Minibinder variants against a Microbacteriaceae death-on-curing family toxin

The target is a type II toxin-antitoxin system death-on-curing family toxin from Microbacteriaceae.

Target sequence: MTAFLSVEQVIAFHDEHSDAPLRDRGRLEAAVMRPQAEFGGVFAHPTLWAQAAALLHGIDRAQAFADGNKRTAWTSVVVFLAANGFALRLSQQEMFAFMKDVGSGAAGDVPEIALWLFEHAVPA

Starting binder sequence: LMRFVKLLTKEFNEIIEQVKDKSPEALKFAKNEFLYWLKAFRRYAKRFFGEDSEQVKIIEEIEEEVRS

Predicted starting complex, target first:
Amino acid sequence: MTAFLSVEQVIAFHDEHSDAPLRDRGRLEAAVMRPQAEFGGVFAHPTLWAQAAALLHGIDRAQAFADGNKRTAWTSVVVFLAANGFALRLSQQEMFAFMKDVGSGAAGDVPEIALWLFEHAVPA
Amino acid sequence: LMRFVKLLTKEFNEIIEQVKDKSPEALKFAKNEFLYWLKAFRRYAKRFFGEDSEQVKIIEEIEEEVRS
């Protein structure tokens, strides 16, 4: 059974490092709920790695906070994976470099993010 | 790459088996999501192994099976 984050958890993650306001709660909710999106009882993101990638990509793309969106996306995916038995073998700086590629479109899409997370994760 | 393609294929095939006789809409959705992932990984395989690689051929064969 996959443990999913709540919107309130993600807001708390953001508020630990930023005083910037939440400007669009609806966009944030959509991003946080994306990993467990379903159609006809089927998860849209059927692997843990697809779910983690959707969470990271979604929070970063939503830009729901006035500031701190990338760090919030990172913290959320770290906590999400930890809750599901995995740690990431990389520094915050390495993640931010990858996140810059995602924001620029160089890393591109959810499948590439999922592969990257899969390759850098270890059981915890 | 191919370890993840194998994982993805296993997960999606299990989903397809569970829904194929129950919901045509869920079946179509699951197949379309699987194809989306396969197309992305075919592009990645082409970059790293070349257009004529066995990796690309394997992914293309999976795509064709899903469409059928």

All structures and binding effects described here are computational predictions, with no experimental measurement behind them.

The first candidate carries Phe12Tyr in the binder's first helix, where the phenylalanine rests against target Pro46. The replacement likely makes the binder neither tighter nor looser than the parent sequence, meaning the best design so far, and is not kept. Tyrosine preserves the proline contact, suggesting that either ring serves, and the backbone of binder Leu1 gains a hydrogen bond to target Glu119.

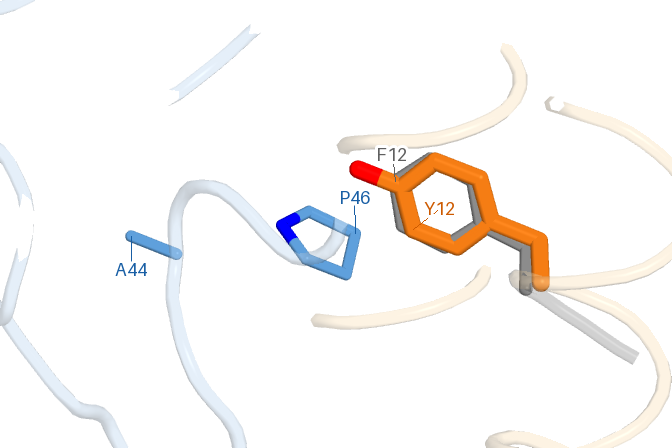
Phe12Tyr is shown with the old side chain in gray, the new one in orange, and target Ala44 and Pro46 in blue. Here and below, any dashes link polar atoms that lie close in one sampled model; only those that persist from model to model count as bonds in the text.

The next candidate pairs Leu7Ser in the first helix with Glu25Gly in the second. The leucine contacts target Phe118, and the glutamate grazes target Phe39. The pair is predicted to weaken binding and is dropped. No reliable bound structure emerges, so contacts cannot explain the result, though a lost nonpolar side chain and a helix loosened by glycine are both plausible causes.

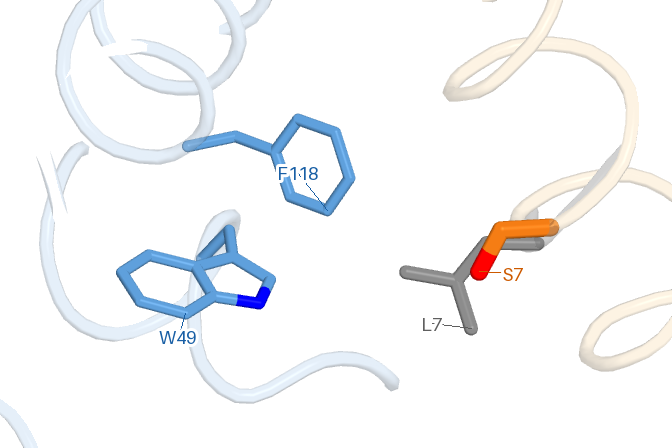
Leu7Ser is shown with target Trp49 and Phe118.

Glu25Tyr changes only the glutamate beside target Phe39. Predicted binding for this candidate is on par with the parent sequence, which stays. Tyrosine lies more fully against Phe39, but binder Phe29 loses target Val42, and the two effects may cancel.

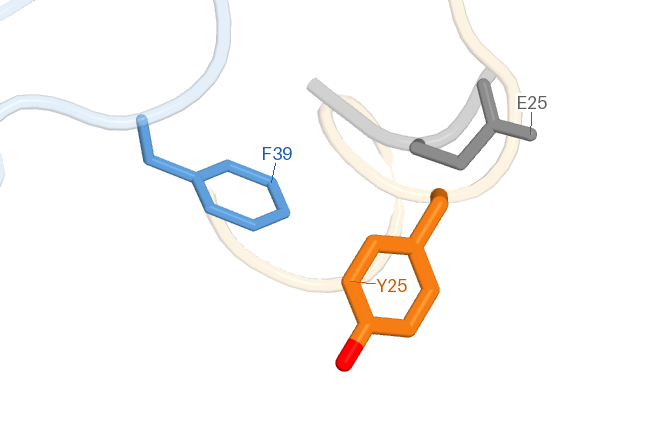
Glu25Tyr is shown beside target Phe39.

Arg3Leu and Tyr36Ala come together, replacing a first-helix arginine that lies against target Phe118 and a second-helix tyrosine that covers target Pro111. The takeaway is that predicted binding deteriorates, and neither is kept. Leucine still reaches Phe118, whereas alanine has no lasting target contact. Uncovering the proline may be the cost, but the two replacements are not tested separately.

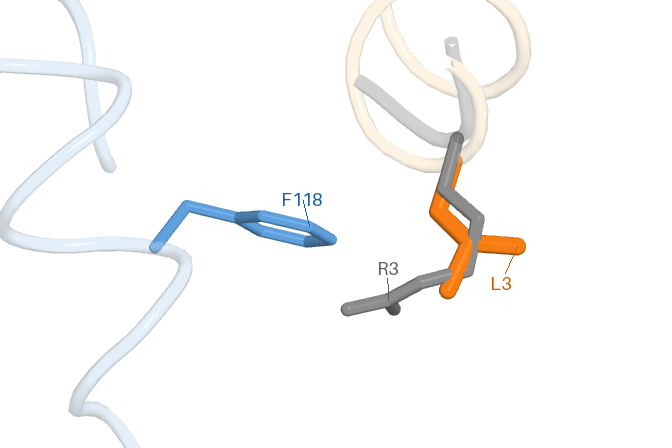
Arg3Leu is shown beside target Phe118.

Leu7Trp is combined with Trp37Asn. Binder Leu7 meets target Phe118, while Trp37, in the binder's second helix, sits among target Ala50, Val110, Pro111 and Ala114. What the pair does is sharply reduce predicted binding, so it is set aside. The modelled complex is too uncertain to assign contacts. A small polar asparagine probably suits that nonpolar patch poorly, although added bulk at position 7 could also contribute.

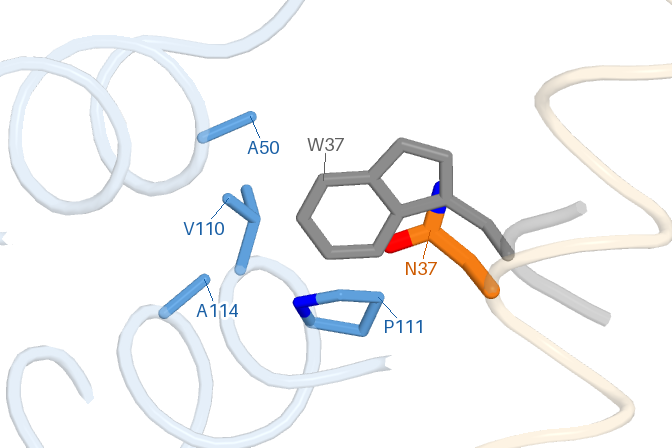
Trp37Asn is shown with target Ala50, Val110, Pro111 and Ala114.

Asn13Glu alters a first-helix residue with no consistent target contact. It likely leaves the binder about as tight as the parent sequence, and is not adopted. The glutamate also stays clear of the target, which is presumably why its charge matters little.

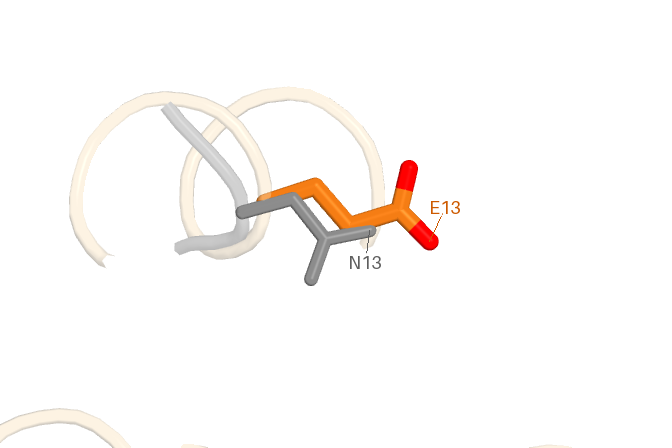
Asn13Glu is shown with no target residue near enough to draw.

Leu8Glu and Tyr44Val change one residue in each helix. The leucine brushes target Thr47, and the tyrosine just reaches target Leu115. Together they greatly strengthen predicted binding, and this candidate becomes the parent sequence. The glutamate lies against Thr47 and hydrogen bonds to it, while the valine lightly contacts target Glu112 and Leu115. Binder Tyr36 gains a hydrogen bond to target Asp109 and binder Arg43 a salt bridge to target Glu112, although binder Phe41 leaves target Pro111. A smaller residue at 44 may let the second helix settle more favorably, but neither replacement can be credited alone.

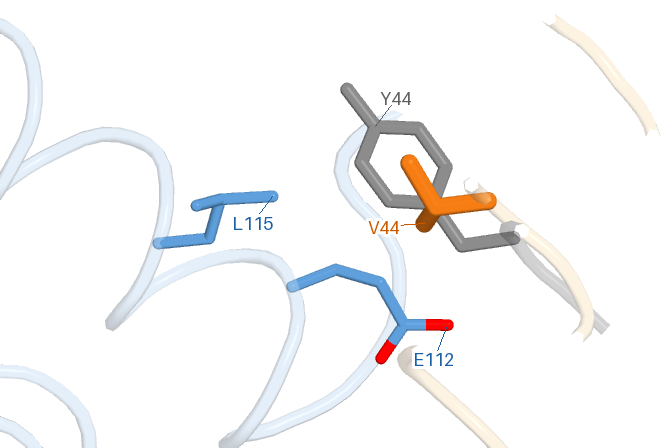
Tyr44Val is shown with target Glu112 and Leu115.

Trp37Tyr is paired with Ser68Asn. The tryptophan now touches target Ala50, Pro111 and Ala114, and the serine, at the binder's C-terminus, has no regular partner on the target. The predicted result is a loss of binding relative to the parent sequence, which is retained. Tyrosine keeps Ala50 and Pro111 but misses Ala114, and the asparagine stays off the interface. The smaller ring is therefore the likelier cause.

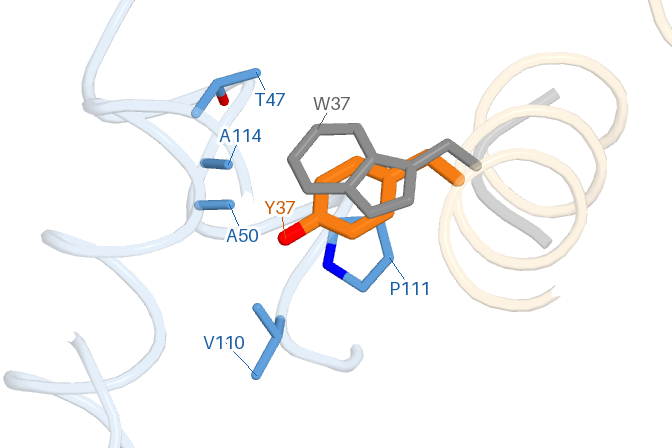
Trp37Tyr is shown with target Thr47, Ala50, Val110, Pro111 and Ala114.

Ala40Lys lengthens a second-helix side chain that sits against target Pro111. The upshot is that computed binding deteriorates, so alanine stays. Lysine keeps the proline contact and forms a salt bridge with target Glu112, but binder Arg43 loses its own bridge to that residue. Farther away, binder Ala26 gains target Gly40 and binder Phe29 loses target Val42. The lysine seems to take over an existing charge pair while crowding a close-fitting spot.

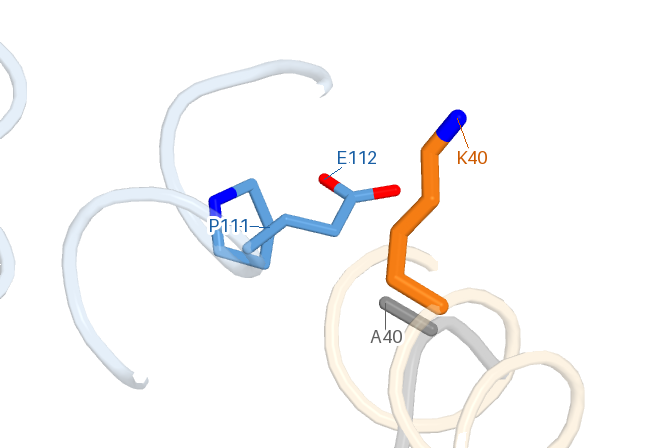
Ala40Lys is shown with target Pro111 and Glu112.

Tyr36Arg replaces the ring that covers target Pro111 and hydrogen bonds to target Asp109. Its effect is to reduce predicted binding steeply, and it is discarded. Arginine makes a salt bridge with Asp109 but gives up Pro111. As with the earlier alanine here, the proline contact is missing, and a complementary charge apparently cannot make up for it.

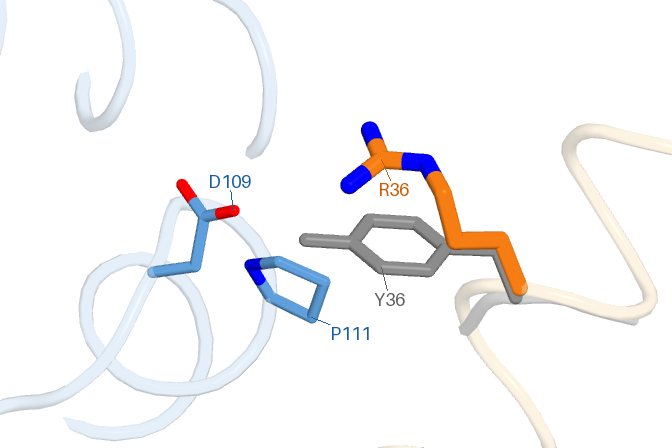
Tyr36Arg is shown with target Asp109 and Pro111.

Phe12Tyr returns alongside Ala40Phe, at positions that contact target Pro46 and Pro111, respectively. The pair likely makes a looser binder than the parent sequence and is not carried forward. The tyrosine holds Pro46, and the new phenylalanine spreads over target Pro111, Glu112 and Leu115, but binder Arg43 again loses its bridge to Glu112. Since Phe12Tyr alone is neutral in the starting design, bulk at position 40 is the probable cause.

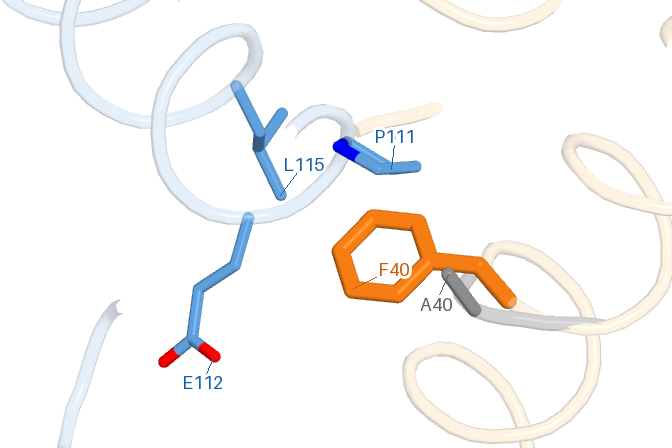
Ala40Phe is shown with target Pro111, Glu112 and Leu115.

Ile15Gln puts a polar side chain where the first helix meets target loop residues Val42 and Pro46. It strengthens predicted binding and joins the parent sequence. Glutamine gives up Pro46, keeps Val42 and hydrogen bonds to the backbone of target Phe43. Binder Glu11, Val19 and Glu25 also gain contacts with target Pro46, Val42 and Phe39, respectively. Loops often leave backbone groups exposed, and the amide probably helps by satisfying one that isoleucine cannot.

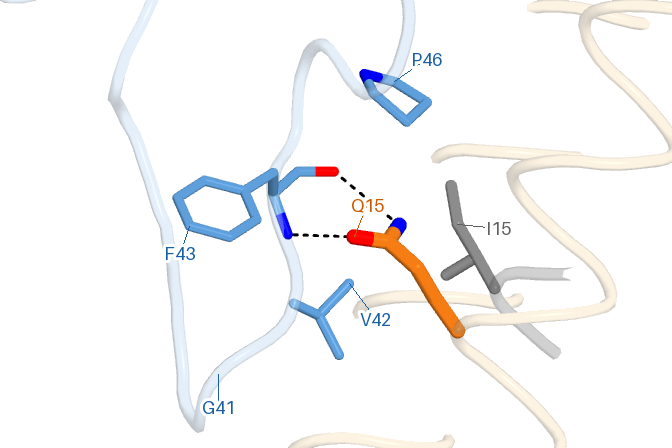
Ile15Gln is shown with target Gly41, Val42, Phe43 and Pro46.

Glu8Ile removes the glutamate that lies against target Thr47 and hydrogen bonds to it. The computed result is a gain in binding over the parent sequence, and the replacement is kept. Isoleucine only skims Thr47, while binder Leu7, Glu11 and Phe29 lose target Phe118, Thr47 and Ala44, respectively. These contacts do not explain the gain, but the glutamate's hydrogen bond appears dispensable.

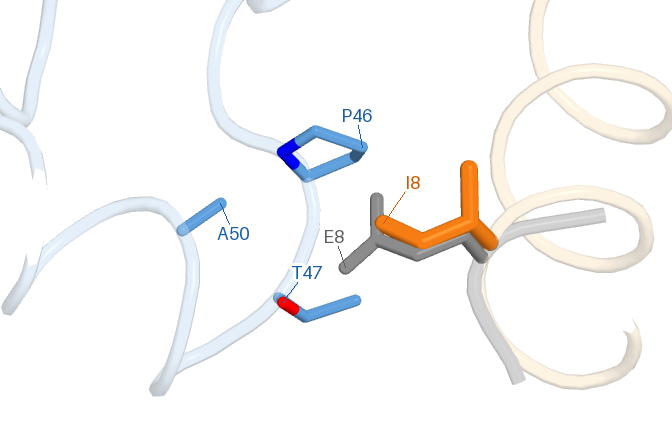
Glu8Ile is shown with target Pro46, Thr47 and Ala50.

Glu33Asn and Phe48Arg both lie in the second helix, where the glutamate grazes target Ala44 and the phenylalanine has no persistent target contact. The takeaway is that predicted binding holds steady, so the parent sequence is unchanged. Asparagine hydrogen bonds to the Ala44 backbone, and arginine forms a salt bridge with target Glu119. Binder Glu11 shifts from target Pro46 to Thr47, and binder Ala30 loses target Val42. The new polar bonds may do little more than repay the cost of shedding water.

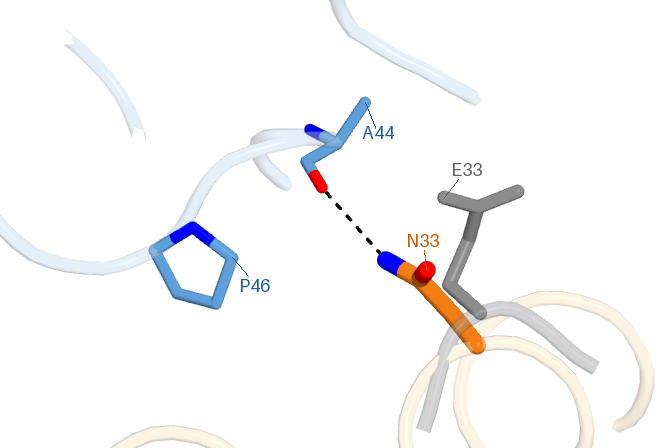
Glu33Asn is shown with target Ala44 and Pro46.

Phe12Leu swaps the ring resting on target Pro46 for a branched aliphatic side chain. What it does is greatly reduce modelled binding, so phenylalanine stays. Leucine still touches Pro46, but binder Glu11 moves from that proline to target Thr47 and binder Val44 loses target Leu115. Binder Leu7 and Ile8 gain contact with target Phe118 and Thr47, respectively. Given that tyrosine is tolerated, the proline seems to favor a flat aromatic face.

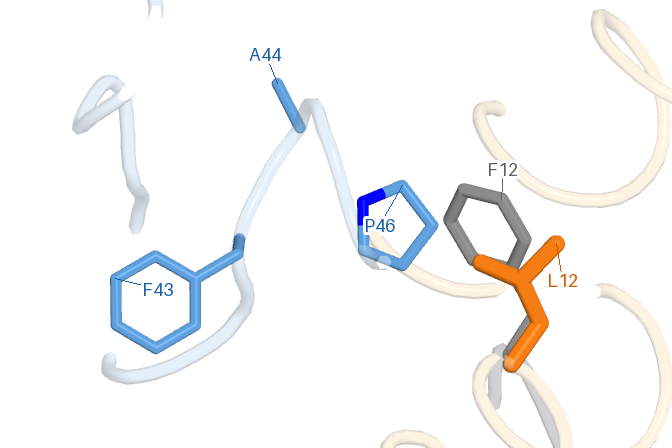
Phe12Leu is shown with target Phe43, Ala44 and Pro46.

Leu1Glu places an acidic side chain in the binder's N-terminal loop, where leucine contacts target Leu115. It likely makes the binder much looser than the parent sequence and is rejected. Glutamate still meets Leu115, binder Trp37 gains a hydrogen bond to the backbone of target Ala44, and binder Phe41 regains target Pro111. The contacts alone do not account for the loss. A carboxylate may be poorly suited to a nonpolar partner with target Glu119 nearby.

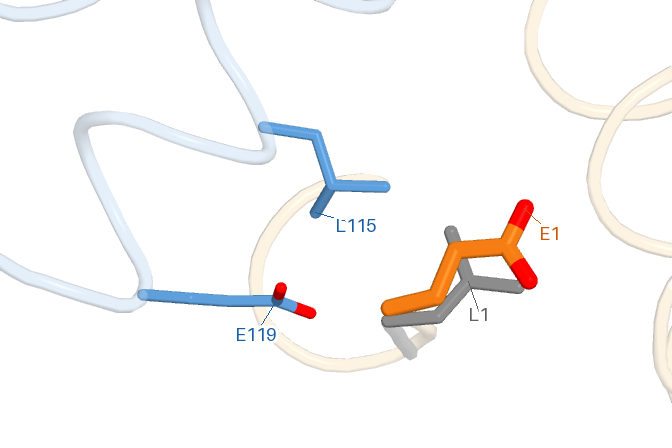
Leu1Glu is shown with target Leu115 and Glu119.

The best design overall differs from the start by Leu8Ile (by way of glutamate), Ile15Gln and Tyr44Val. It is predicted to bind far better than the start, and its interface is modelled with confidence.

Final binder sequence: LMRFVKLITKEFNEQIEQVKDKSPEALKFAKNEFLYWLKAFRRVAKRFFGEDSEQVKIIEEIEEEVRS

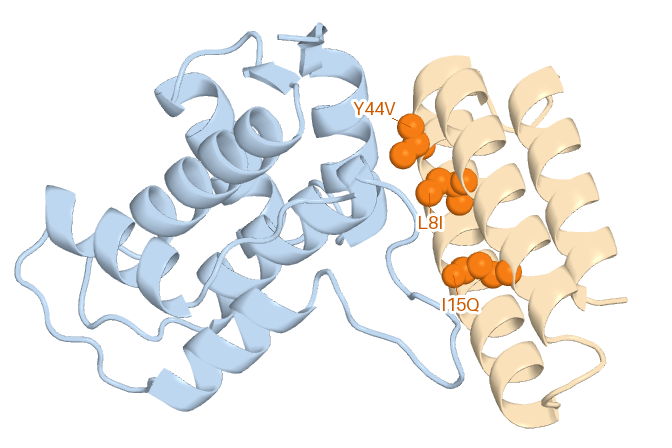
The final complex is shown with the target in pale blue, the binder in pale orange, and side chains that differ from the start as orange spheres.

The predictions favor a binder that covers this target's nonpolar surfaces with rings and other hydrophobic side chains. Binder position 12 suits phenylalanine or tyrosine against target Pro46. Position 36 suits tyrosine, which both covers target Pro111 and bonds to target Asp109, and position 37 suits tryptophan, which spans target Ala50, Val110, Pro111 and Ala114. Leucine is preferred to glutamate at position 1, against target Leu115. Binder Phe4 contacts target Trp49, Ala114, Leu115 and Phe118, though it is never varied, and binder Leu7 seems worth retaining, although it is changed only in pairs.

They also favor glutamine at binder position 15 to reach the target loop's backbone, isoleucine over glutamate at 8, and probably a compact valine at 44. Alanine at 40 appears to leave room for binder Arg43 to pair with target Glu112. The predictions argue against enlarging position 40, shrinking Trp37 or removing the rings at 12 and 36, and they give no support to adding a salt bridge at the expense of a ring contact or an existing charge pair.